Student: The target is a YncE family protein from a Nocardia species, possibly just one domain of it, and the binder is a 74-residue minibinder.

Target sequence: MGSGSYAVDPVTKSVVGSIDSPVGGELLVVDPRTNTAFITSDSKIVVLDLAKGVYAGTIDLGHRGYWIAIDPAAGNVYVPASGTSGSAGLTVIDTATRTVKGVINIGDSAEGITADPLSHKVYVRPLASEIIVVEPCATMKCN

Starting design: DLFANAPARQGGILWVPVLSDDDDDDDDPDAWLVARYEDADGNIVEVAQPARGRAALEELLSRIPGPILSLSVR

Predicted structure:
Amino acid sequence: MGSGSYAVDPVTKSVVGSIDSPVGGELLVVDPRTNTAFITSDSKIVVLDLAKGVYAGTIDLGHRGYWIAIDPAAGNVYVPASGTSGSAGLTVIDTATRTVKGVINIGDSAEGITADPLSHKVYVRPLASEIIVVEPCATMKCN
Amino acid sequence: DLFANAPARQGGILWVPVLSDDDDDDDDPDAWLVARYEDADGNIVEVAQPARGRAALEELLSRIPGPILSLSVR
Repeated sequence: MGSGSYAVDPVTKSVVGSIDSPVGGELLVVDPRTNTAFITSDSKIVVLDLAKGVYAGTIDLGHRGYWIAIDPAAGNVYVPASGTSGSAGLTVIDTATRTVKGVINIGDSAEGITADPLSHKVYVRPLASEIIVVEPCATMKCN
Repeated sequence: DLFANAPARQGGILWVPVLSDDDDDDDDPDAWLVARYEDADGNIVEVAQPARGRAALEELLSRIPGPILSLSVR
């Protein structure tokens, strides 16, 4: 039914906080600039406001998402289509507005993603091909 | 695998989603809690277990002999 996200102090190895949400999620990234967590959950992103310690709603992806990456300086969260979604898009979420700002066609569903915070390039591992390099900030506005 | 790790850190605190206690049988074989720590010899050790509830998280944390370097879901 519901799910929990937990704050862990890595030194004391203890749970120091939690935020419940009405839907569960799988992979989580944190934007330290906006104190926000983004969590993939089927076709949605669960949003947590870490400063207030509350669930802050969801963002619809329009496809199934699992893998997630963040580039905080660029202000972007990246969620590629996964598995059986039937989509080949890489959804780009604006961290400040918490809305989708674009979708980049990557030609396949993904089995992994990472963002390079220095170059602002995004590396996607597709299901059927070699690593794809995407440069979102060359084609859309970034911070 | 580099693509399995996502940054989940806020001001020295690690954030992880953990599957609710209501998931008796998990159909998602990729939902694992993964912790990394440095042992007494300087080796990086990875421990992993199914991502299931706060109790599973606390059990994992109790078995780690030193500070946690990273904590994520895979």

How does the binder sit?

Tutor: Its first strand pairs with a target strand: binder Leu14, Val16 and Val18 make backbone hydrogen bonds to target Val8, Tyr6 and Gly4. Binder Trp15 lies against a largely hydrophobic patch including target Ile19, Leu28 and Leu50. The binder's first helix and the following loop cover target Tyr6, Val8, Pro10 and Lys13 through Val15. All structures and effects on binding here are computed, not measured.

Student: With the starting design as the current lead, what happens if binder Asp28 goes to Glu and Leu61 to Val?

Tutor: The pair is predicted to be tolerated. Binder residue 28 no longer sits near the like charge of target Glu26, while the shorter Val61 keeps target Lys13 but loses Val8 and Ser14. Relief of repulsion may offset lost packing. The current lead stays.

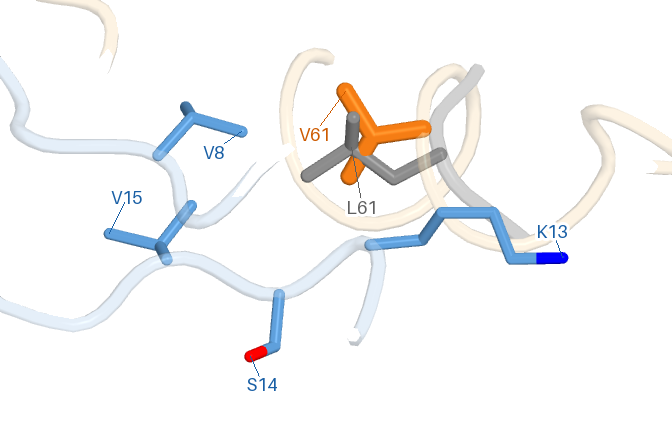
Binder Leu61 to Val beside target Val8, Lys13, Ser14 and Val15, with the old side chain gray, the new one orange and target residues blue. Here and below, any dashes link polar atoms that lie close in one sampled model; the text follows the consensus of the predictions, so the two can differ.

Student: What about binder Leu14 to Ile?

Tutor: That is predicted to be tolerated, and is not adopted. Ile keeps the backbone bond to target Val8 and the packing against Pro10, as suits a hydrophobic side chain of the same size.

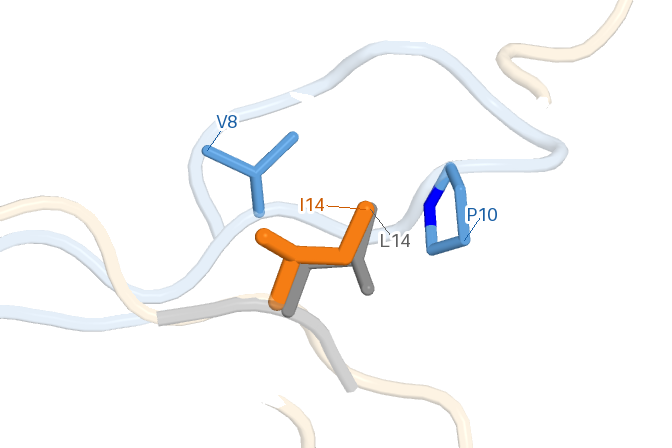
Binder Leu14 to Ile, with target Val8 and Pro10.

Student: And binder Val16 to Gln?

Tutor: This edit is predicted to be damaging, so it is dropped. The backbone bond to target Tyr6 survives, and the contacts offer no clear cause. A branched, hydrophobic valine may support this strand better than a flexible, polar glutamine.

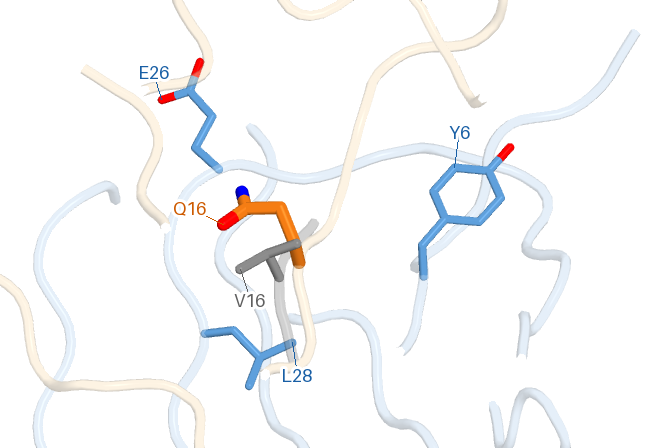
Binder Val16 to Gln, with target Tyr6, Glu26 and Leu28.

Student: Suppose binder Asp1 goes to Gln and Arg54 to Phe.

Tutor: Together they are predicted to be damaging, and neither is kept. Binder residue 1 has no lasting target contact either way, and helix residue 54 still lies against target Tyr6 and Val15. Binder Leu61 loses target Lys13, but the blame cannot be assigned to either edit.

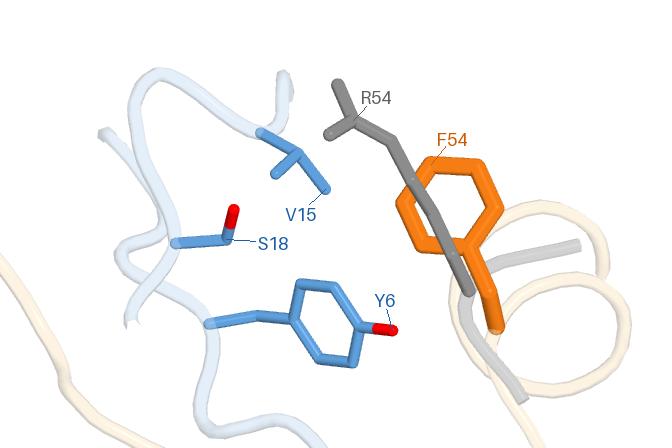
Binder Arg54 to Phe, with target Tyr6, Val15 and Ser18.

Student: How does binder Arg74 to Gly fare?

Tutor: It is predicted to be tolerated, leaving the current lead in place. This terminal arginine only grazes target Tyr66, so removing its side chain probably sacrifices little.

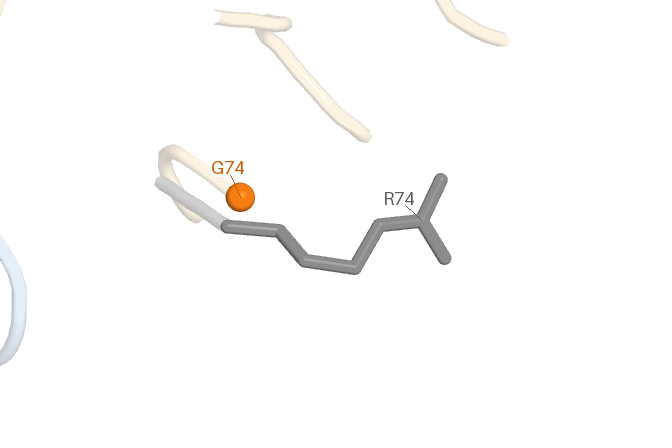
Binder Arg74 to Gly, with the old binder overlaid on the new pose and no target residue near enough to draw.

Student: What does binder Ser20 to Ala do?

Tutor: It too is predicted to be tolerated, without being adopted. Ala stays against target Ser3 but gives up the hydrogen bond to the backbone of target Gly2, which suggests that this loop bond matters little.

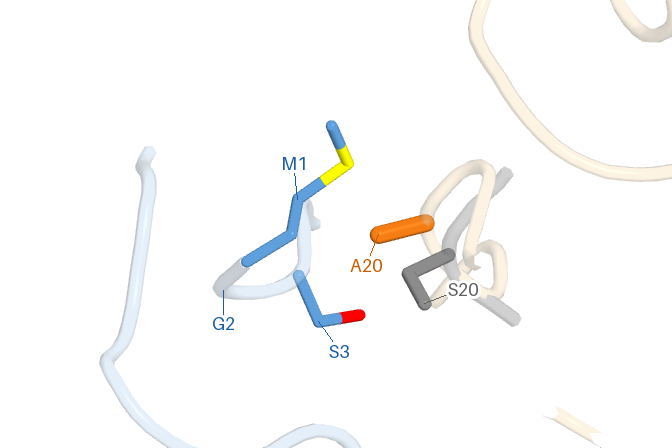
Binder Ser20 to Ala, with target Met1, Gly2 and Ser3.

Student: Take binder Leu14 to Ala, Leu19 to Val and Arg74 to His.

Tutor: That variant is predicted to be damaging and is set aside. Ala14 keeps its backbone bond to target Val8 but no longer reaches Pro10. Binder residues 19 and 74 had only glancing contacts, so the lost hydrophobic packing is a plausible, though unisolated, cause.

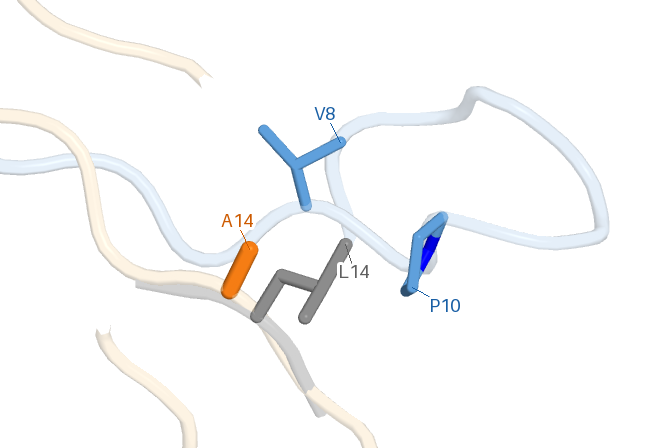
Binder Leu14 to Ala, with target Val8 and Pro10.

Student: What about binder Ile64 to Val?

Tutor: The edit is predicted to be advantageous, and this variant becomes the current lead. Both residues lie against target Lys13 and bond to it through their backbone, so the contacts do not explain the gain. Perhaps the smaller side chain fits this loop more easily.

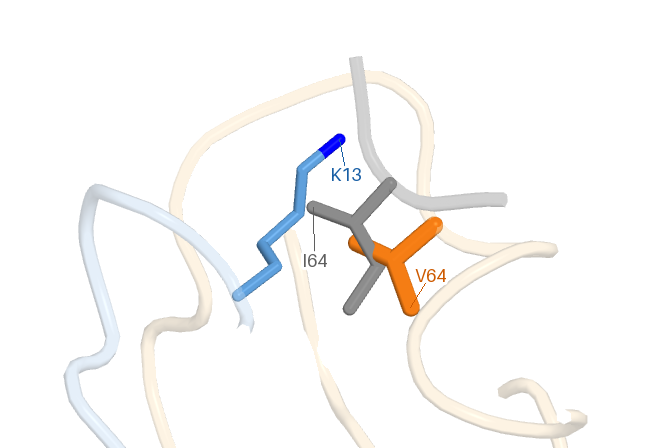
Binder Ile64 to Val, with target Lys13.

Student: And binder Pro17 to Thr, Leu19 to Pro and Ser20 to Glu?

Tutor: The combination is predicted to be advantageous, and all three edits join the current lead. Thr17 keeps proline's packing on target Gly25, Glu26, Leu28 and Ile39, and adds hydrogen bonds to target Ser5 and the Gly4 backbone. Threonine suits a strand and, unlike proline, can donate hydrogen bonds. Pro19 makes no lasting contact. Glu20 trades a bond to the target Gly2 backbone for one to Gly4, though it nears the like charge of target Asp20. No single edit can take the credit.

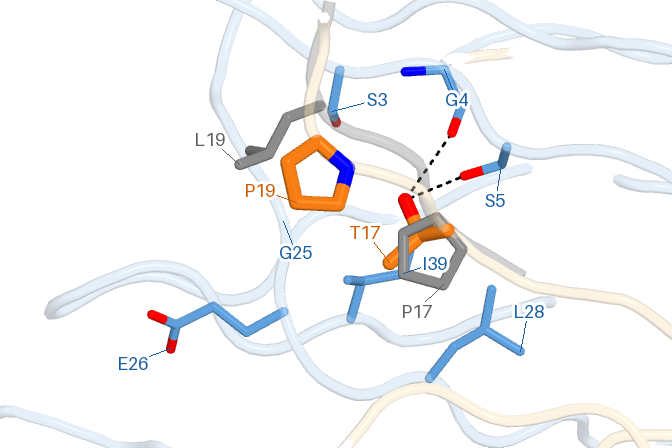
Binder Pro17 to Thr and Leu19 to Pro, with target Gly4, Ser5, Gly25, Glu26, Leu28 and Ile39.

Student: How about binder Arg9 to Val?

Tutor: This is predicted to be tolerated, but is not carried forward. Val settles against target Val30, which Arg only brushed, while binder Gln10 loses its packing on target Asn35. The two effects may cancel.

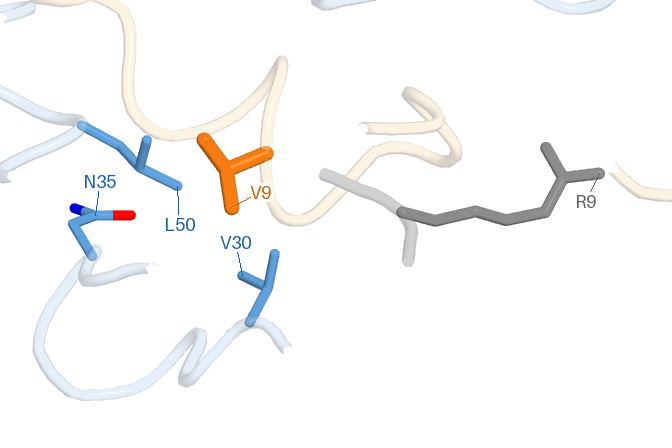
Binder Arg9 to Val, with the old binder overlaid on the new pose, near target Val30, Asn35 and Leu50.

Student: What if binder Ala8 goes to Phe and Leu61 to Asn?

Tutor: Those edits are predicted to be damaging, so the current lead stands. Phe8 keeps target Val30 and exchanges Leu28 for Val29. Asn61 bonds to the target Lys13 backbone but loses Val8 and Ser14. Val61 lost those too in a tolerated variant, so polarity at 61 or bulk at 8 may be the trouble.

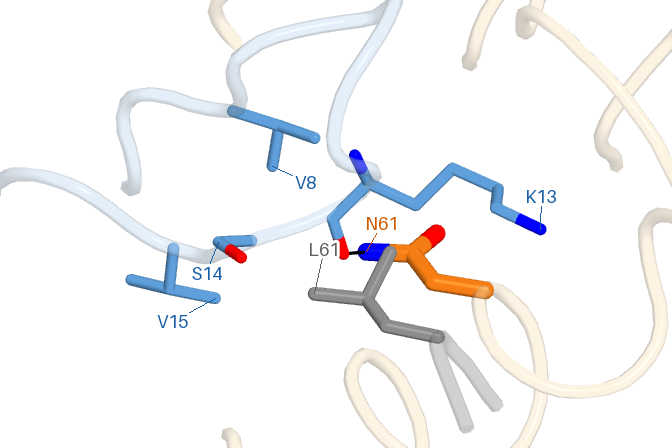
Binder Leu61 to Asn, with target Val8, Lys13, Ser14 and Val15.

Student: Consider binder Thr17 to Ser, Leu57 to Val and Pro65 to Lys.

Tutor: The set is predicted to be tolerated, though not adopted. Ser17 loses threonine's hydrogen bonds and retains only target Ile39. Val57 keeps target Tyr6 but loses Val15, and binder residue 65 still just skims target Lys13. The contacts do not explain why this costs so little, which cautions against crediting the earlier gain to Thr17's bonds.

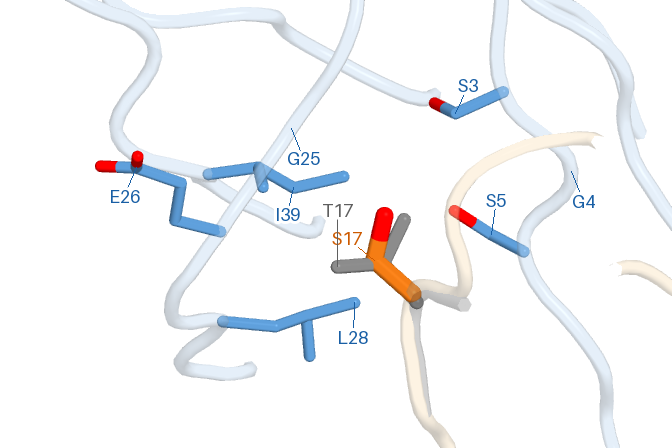
Binder Thr17 to Ser, with target Gly4, Ser5, Gly25, Glu26, Leu28 and Ile39.

Student: What comes of binder Val18 to Tyr, Glu58 to Arg and Ile68 to Gly?

Tutor: They are predicted to be severely damaging and are discarded. Tyr18 preserves the contacts with target Gly4 and Tyr6, and binder residue 58 stays marginal. Gly68, however, loses the backbone bond to target Pro10 and the packing on Pro10 and Lys13. A flexible glycine may unmoor that loop, although the bulk of Tyr18 could also contribute.

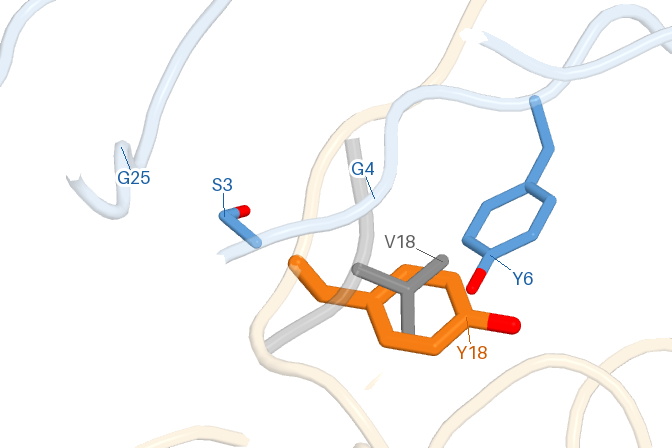
Binder Val18 to Tyr, with target Ser3, Gly4, Tyr6 and Gly25.

Student: And binder Phe3 to Trp with Leu14 to Met?

Tutor: Both together are predicted to be tolerated, and the current lead is unchanged. The larger ring keeps target Gly112, Arg125 and Ile131, gains Trp67, and loses Ile113, Tyr123 and Val124. Met14 retains target Val8 and Pro10, suggesting that various sizeable hydrophobic side chains serve there.

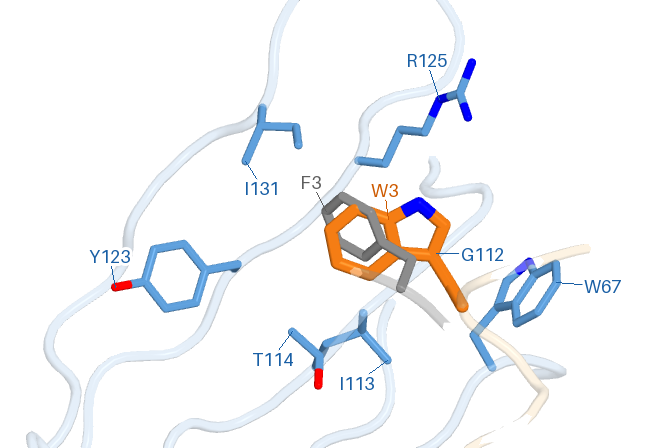
Binder Phe3 to Trp, with target Trp67, Gly112, Ile113, Tyr123, Arg125 and Ile131.

Student: What about binder Arg54 to Tyr and Pro67 to Tyr?

Tutor: This variant is predicted to be tolerated, without replacing the current lead. Tyr54 covers target Tyr6 and Val15 as Arg did, and Tyr67 rests on target Pro10 and Val11, which proline only grazed. So an aromatic ring at binder position 54 need not be harmful.

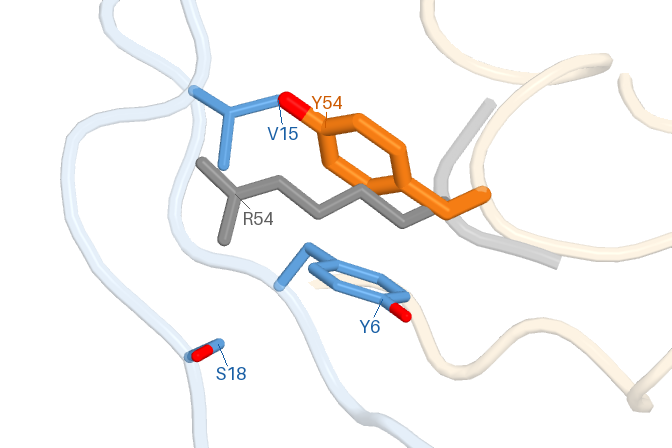
Binder Arg54 to Tyr, with target Tyr6, Val15 and Ser18.

Student: Suppose binder Glu20 goes to Ala and Pro65 to Asp.

Tutor: The pair is predicted to be tolerated, and is not kept. Ala20 gives up the bond to target Gly4 and most contact with Ser3, but also removes the like charge near target Asp20, perhaps an even trade. Asp65 stays on the fringe of target Lys13, with no evident salt bridge.

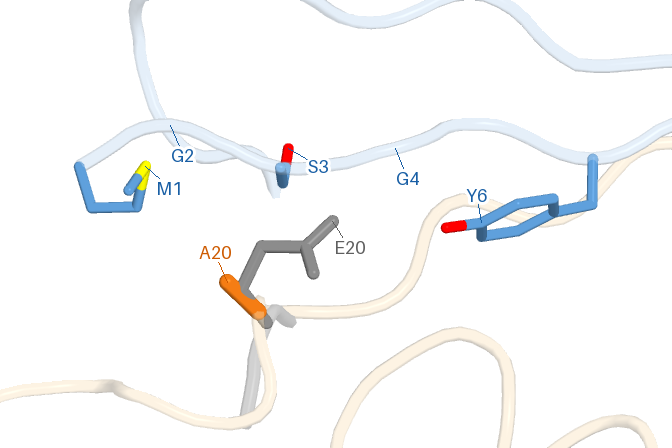
Binder Glu20 to Ala, with target Met1, Gly2, Ser3 and Gly4.

Student: How do binder Leu14 to Phe, Thr17 to Arg and Leu57 to Thr fare?

Tutor: They are predicted to be strongly damaging, and none is retained. Phe14 keeps the old contacts. Arg17 bonds to target Ser3 and the Gly25 backbone instead of Gly4 and Ser5, while binder Trp15 loses target Leu28. Thr57 hardly reaches target Tyr6 and Val15. Crowding by arginine and weaker helix packing are both plausible causes.

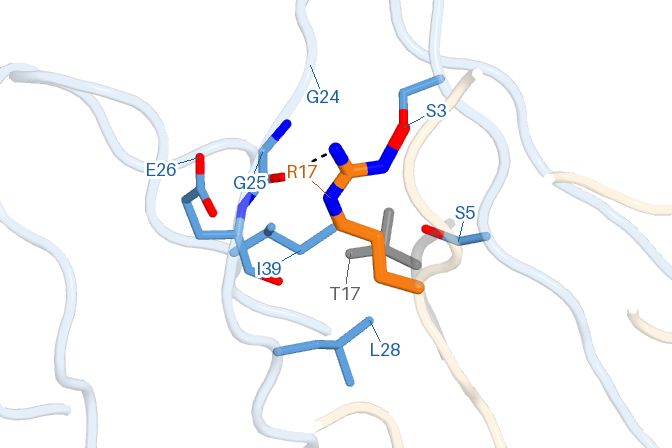
Binder Thr17 to Arg, with target Ser3, Ser5, Gly25, Glu26, Leu28 and Ile39.

Student: And binder Ala8 to Asn with Gly12 to Asp?

Tutor: These edits are predicted to be advantageous and enter the current lead. Asn8 loosens its contact with target Leu28 and Val30, and Asp12 only brushes target Val8 and Pro10. Binder Pro7, though, gains a backbone hydrogen bond with target Val30, while binder Phe3 loses target Gly112 and Ile113. The benefit may come from a reshaped loop, with neither edit isolated.

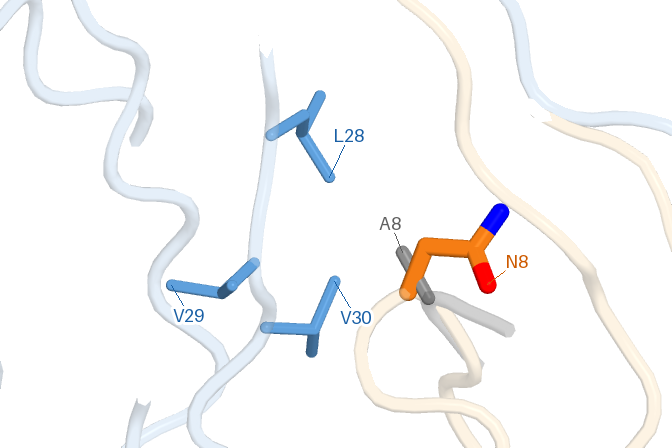
Binder Ala8 to Asn, with target Leu28, Val29 and Val30.

Student: Which design is best overall?

Tutor: That one, carrying Ala8 to Asn, Gly12 to Asp, Pro17 to Thr, Leu19 to Pro, Ser20 to Glu and Ile64 to Val. It is predicted to be greatly advantageous over the start, with a confidently modelled interface.

Final design: DLFANAPNRQGDILWVTVPEDDDDDDDDPDAWLVARYEDADGNIVEVAQPARGRAALEELLSRVPGPILSLSVR

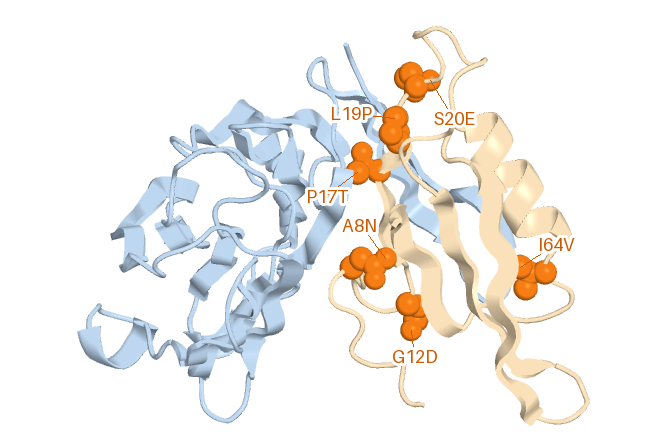
The whole final complex, with the target pale blue, the binder pale orange and side chains that differ from the start as orange spheres.

Student: So what does this target want from a binder?

Tutor: The predictions favor a strand paired with target Gly4, Tyr6 and Val8. Along that binder strand, they favor a sizeable hydrophobic residue at 14 against target Pro10, valines at 16 and 18, and a compact residue such as Thr at 17. Trp15, never varied, covers the hydrophobic patch. On the binder's helix and following loop, they favor hydrophobic residues at 57, 61, 64 and 68, with Val preferred to Ile at 64. Asn8 and Asp12 are favored together, alongside backbone bonding from binder Pro7 to target Val30. Binder positions 9, 20, 65 and 74 look permissive.

The clearest thing to avoid is Gln at binder position 16. Ala14, Arg17, Tyr18, Phe8, Phe54, Thr57, Asn61 and Gly68 also deserve caution, though each appears only alongside other edits in variants predicted to be damaging.